Q: The target is a 4Fe-4S Mo/W bis-MGD-type domain-containing protein from Bacillota: MTKENIMKKDIVCIVCPRGCTIQVNYDKNGIISMEGSSCKRGDEYARAEILSPTRMITSSVKIDNAKYTVCPVKTGAPVSKSKIFDVMEEIYKVRIKAPVQQGDVIIKDVCGTGADIIATQTFETES

The starting design is an 85-residue minibinder: GEEEIIEKIANKFLDEIFENKPLGYMMMFEYLETPDENEEKKEIYRKKLLKQIEKVYFKEFGENPSKKQLNKIFKLAKKMYFGLN

Modelled complex:
């Protein structure tokens, strides 16, 4: 009998220069099997990518009194992929005013993820 | 000049990004770093973003931009939004 909830994914491991492709079979109960890994770190990487994928987010906030109308921002650390839309909504609520320095914290601990939202560009006041 | 037009339209397009959540999500998807899973979606979203720029340009000037202008506007909008070169 086919288990229609079995999913397959190929994950390219970035832990070492080999770049192993790890084939993962999984379902809603967890990982069934993994193949193609050369080491435990590769296994852990593939498991994390399947069970708890994270991403760096790069976006922008509105800015007043600056050369541009938007100020680029990023997360200071990867956040859960399941939180991307929530994080984006919080970012889009923010409006700042120049001056701002690259590295300034725009949002502390966004959405309870443990990551800050930081400015990635400096803007002087343009008034 | 042409540079002033490009900047004007890029700014207007970016204003719409913040007022239209689906466009904002498409824009952010341009920079998401995931192996292979994003390439087909990126192209679809890029075409939709370019079409939105065409609409903004047409609303401002009553005519469609050239392909060269369109690409310049999109490139500038991405530079402003992501802080990229």

How does it sit?

A: Binder helices 1 and 4 cover target strand residues T58 to K62 and V70. Helix 2 meets the target helix carrying F85, M88 and E89. Structures and effects alike come from computed predictions, not measurements.

Q: With that as the reference, what does Y81N do to the interaction?

A: Binder Y81, in helix 4, rests on target S59 and S60, hydrogen-bonding to both and to Y92. The mutation is predicted to loosen the interaction. Asparagine bonds only to S60, probably lacking the ring's reach.

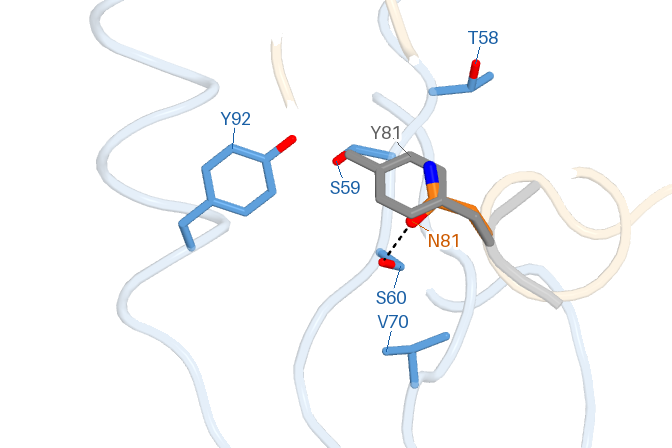
Y81N near target S59, S60 and Y92, with the old side chain gray, the new one orange and target residues blue. These views use one predicted model apiece and draw its polar contacts as dashes; the description keeps to bonds found in a majority of the models.

Q: How does F18N change affinity?

A: Binder F18, in helix 1, touches target S60, V61, K62, V70 and Y92. Predicted affinity falls sharply. Asparagine retains only K62, likely leaving a partly hydrophobic patch poorly covered.

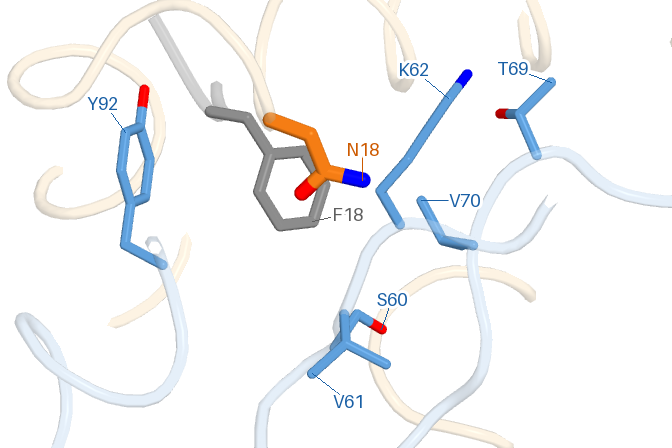
F18N beside target K62, V70 and Y92.

Q: Would M80Y disrupt binding?

A: Binder M80, in helix 4, lies against target loop residue Y68. Yes, modelled binding is badly disrupted. Tyrosine still touches Y68, so the contacts offer no clear cause; a rigid ring may fit less easily.

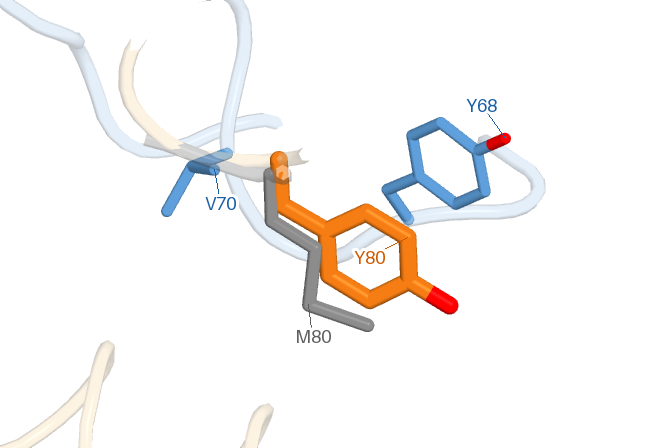
M80Y beside target Y68 and V70.

Q: Say what L32I does to the interaction.

A: Binder loop residue L32 grazes target M56. Nothing notable is predicted; the interaction holds and the reference stays. Isoleucine just brushes target I84, so both side chains probably contribute little.

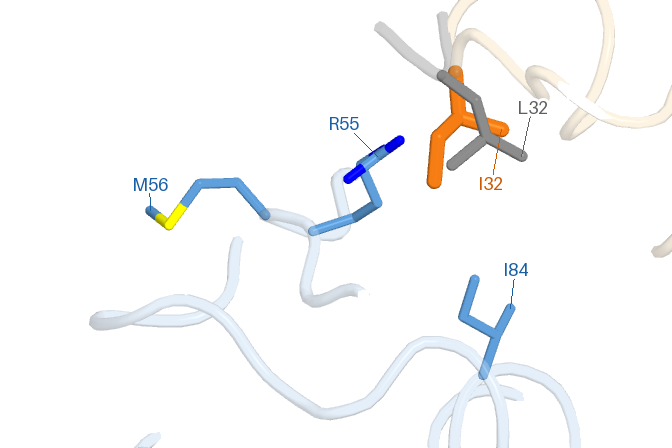
L32I near target M56 and I84.

Q: How does M28L affect affinity?

A: Binder M28, in helix 2, leans on target M88. The mutation is expected to lower affinity. Leucine keeps that contact, but its branched shape may adapt less well than flexible methionine.

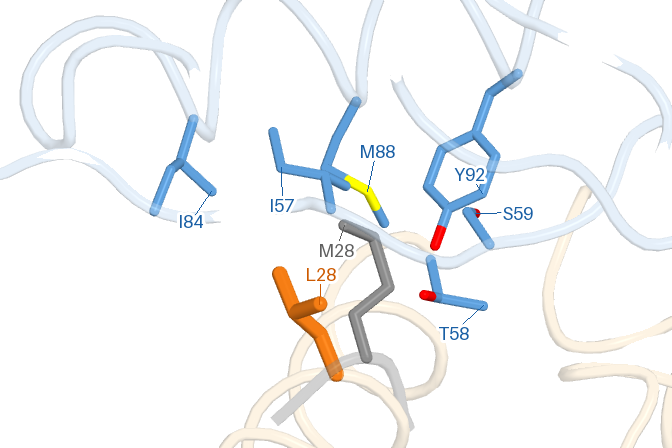
M28L with target I84, M88 and Y92.

Q: Would L14M disrupt binding?

A: Binder L14, in helix 1, sits against target V70. Yes, predicted binding weakens. Methionine also reaches V70, suggesting that leucine's compact shape matters.

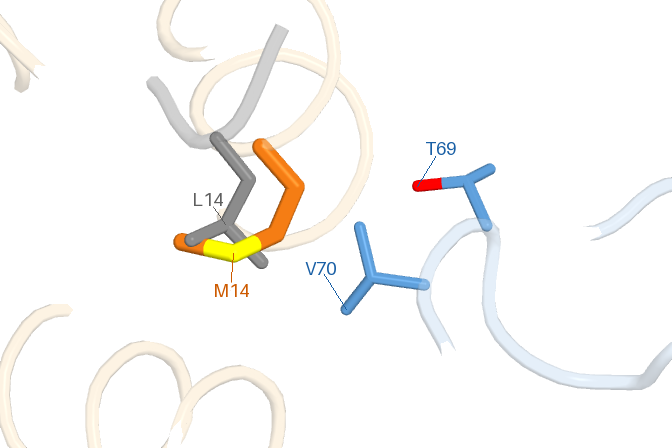
L14M beside target T69 and V70.

Q: What does F18I do to the interaction?

A: Binder F18 spans target S60 to K62, V70 and Y92. The modelled interaction tightens, and this mutant becomes the reference. Isoleucine keeps all those contacts except V61, while binder N11 and D15 gain contacts with target T69. A smaller hydrophobic residue may let helix 1 settle better.

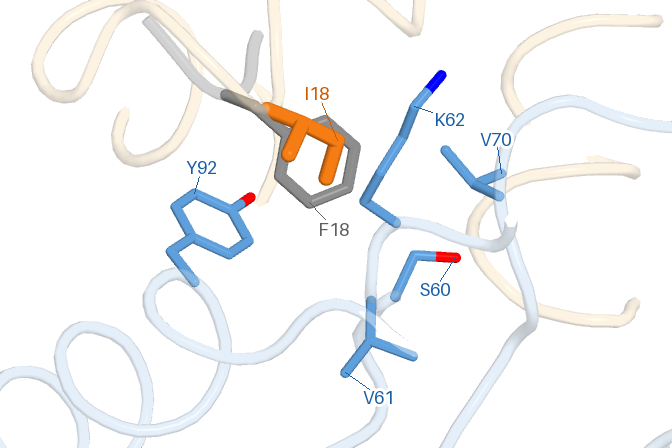
F18I among target S60, K62, V70 and Y92.

Q: With F18I in place, how does L14F change affinity?

A: Binder L14 contacts target V70. Computed affinity drops steeply. Phenylalanine still meets V70, but the binder shifts and its I18 loses that residue. The ring is probably too bulky here.

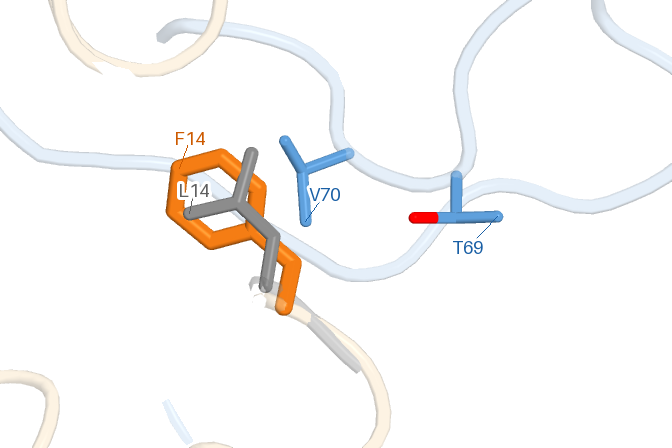
L14F next to target T69 and V70.

Q: Would F82M disrupt binding?

A: Binder F82, in helix 4, covers target T58. Yes, severe disruption is predicted. Methionine only skims target T58, P72 and T120; the binder moves, parting its M28 from target M88 and its Y31 from T58. The ring may steady the whole arrangement.

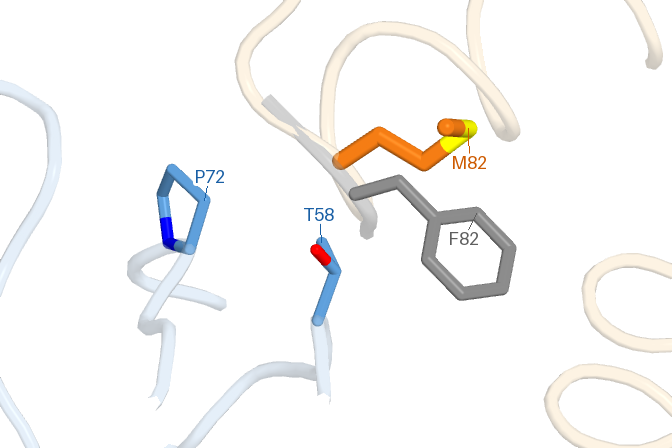
F82M near target T58 and P72.

Q: And what does F82S do to the interaction?

A: It replaces the same ring over target T58. The predicted interaction loosens. Serine makes only faint contact and the binder shifts again, consistent with an anchoring role for phenylalanine. Why serine costs less than methionine is unclear.

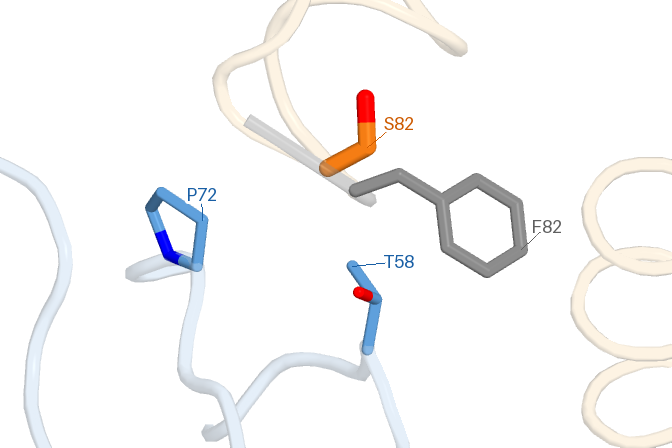
F82S near target T58 and P72.

Q: How does Y81S change affinity?

A: Binder Y81 links target S59, S60 and Y92. Expected affinity is far lower. The mutant has no reliable placement, so its contacts cannot be read. Serine is presumably too short to bridge strand and helix.

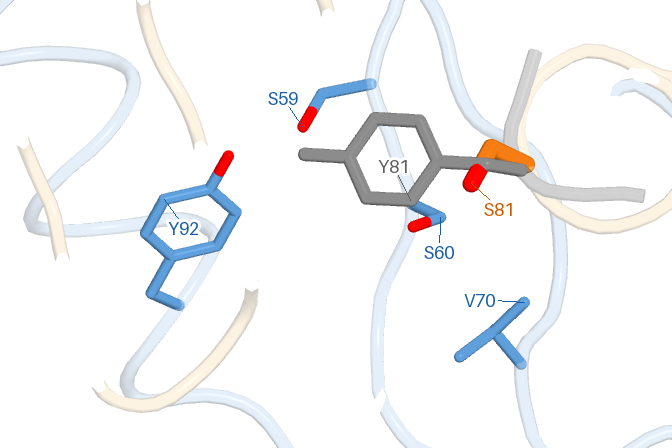
Y81S with target S59, S60 and Y92.

Q: Would Y81H disrupt binding?

A: Binder Y81 offers its ring to target S59 and S60, and side-chain hydrogen bonds to S59 and Y92. Yes, modelled binding suffers greatly. Placement is again uncertain, hinting that a smaller, more polar ring is no substitute.

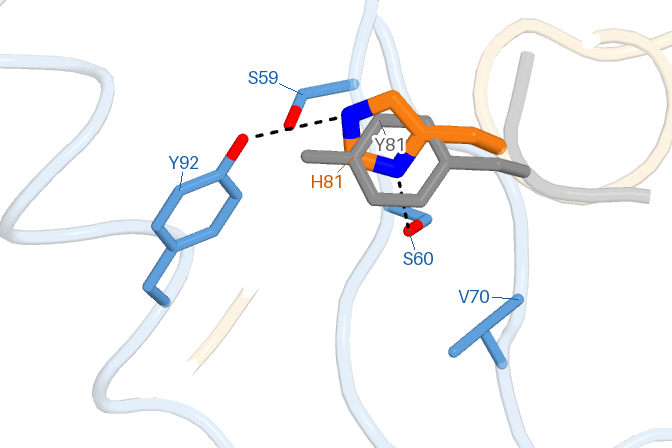
Y81H with target S59, S60, V70 and Y92.

Q: Say what Y25K does to the interaction.

A: Binder Y25, in helix 2, lies on target F85 and M88 and hydrogen-bonds to E89. The computed interaction loosens. Lysine touches F85 and M88 but forms no bond with E89 despite its opposite charge. A ring probably suits this surface better.

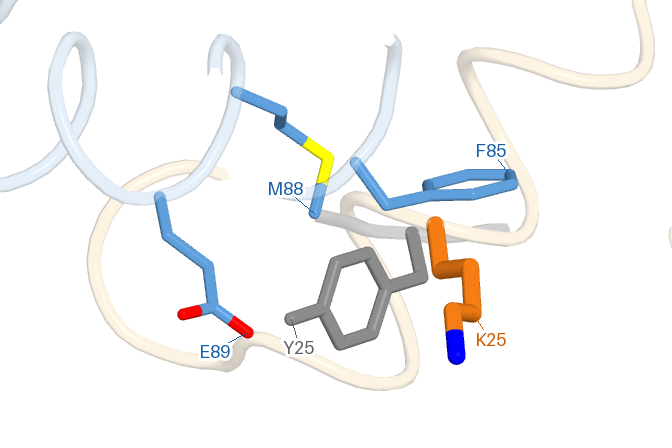
Y25K against target F85, M88 and E89.

Q: How does I17V change affinity?

A: Binder I17, in helix 1, scarcely reaches target Y92. Predicted affinity rises, making F18I/I17V the reference. Valine also just grazes Y92, and binder Y25 loses its packing against target M88, so the contacts do not explain the gain.

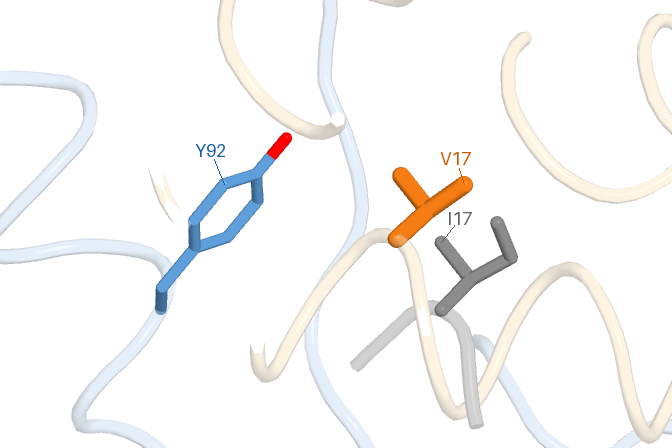
I17V beside target Y92.

Q: Would Y81H disrupt binding in this new reference?

A: Here binder Y81 both presses against and hydrogen-bonds to target S59, S60 and Y92. Yes, predicted binding is much weaker. Histidine keeps the packing and bonds to S60, but not to S59 or Y92, which points to tyrosine's hydroxyl as important.

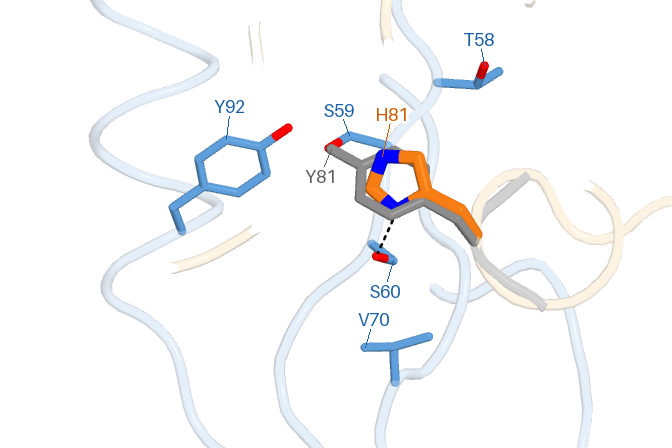
Y81H among target T58, S59, S60 and Y92.

Q: What does I18H do to the interaction?

A: Binder I18 nestles against target K62, V70 and Y92. The modelled interaction loosens. Histidine keeps these neighbours and adds hydrogen bonds to target S60, but the backbones of binder Y81 and G24 lose theirs to S60 and Y92, respectively. The new bonds may displace more useful ones.

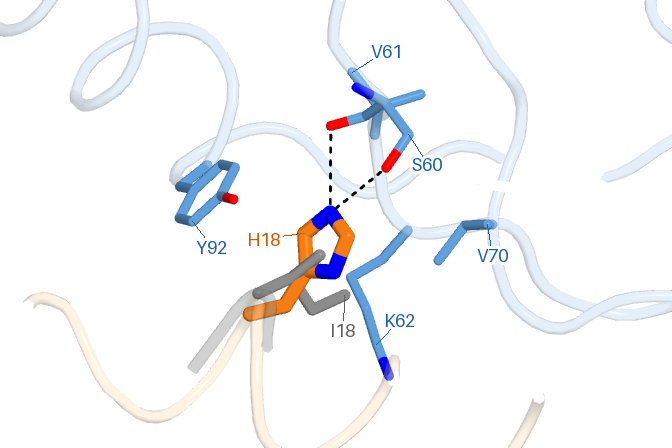
I18H among target S60, K62, V70 and Y92.

Q: Which design comes out best?

A: F18I/I17V, predicted to bind far better than the start: GEEEIIEKIANKFLDEVIENKPLGYMMMFEYLETPDENEEKKEIYRKKLLKQIEKVYFKEFGENPSKKQLNKIFKLAKKMYFGLN

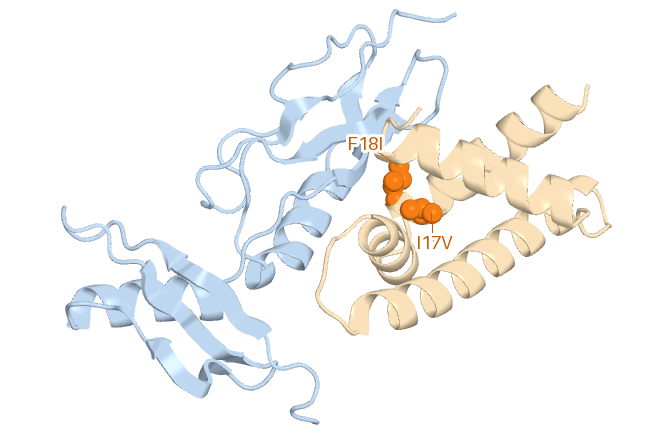
The final complex, with the target pale blue, the binder pale orange and the side chains changed by F18I/I17V as orange spheres.

Q: What does this target want from a binder?

A: The predictions favor tyrosine at binder position 81, bridging target S59, S60 and Y92, and phenylalanine at 82 over target T58. Around target V70 they favor compact hydrophobic side chains, leucine at binder 14 and isoleucine at 18, with valine nearby at 17. Facing the target helix, they prefer tyrosine at binder 25 and methionine at 28, while methionine at 80 suits target Y68.

They argue against the rings tried at binder 14 and 80, polar residues at 18, and giving up the original rings at 25, 81 and 82. Even conservative swaps at 14 and 28 cost predicted affinity, whereas loop position 32 accepts leucine or isoleucine.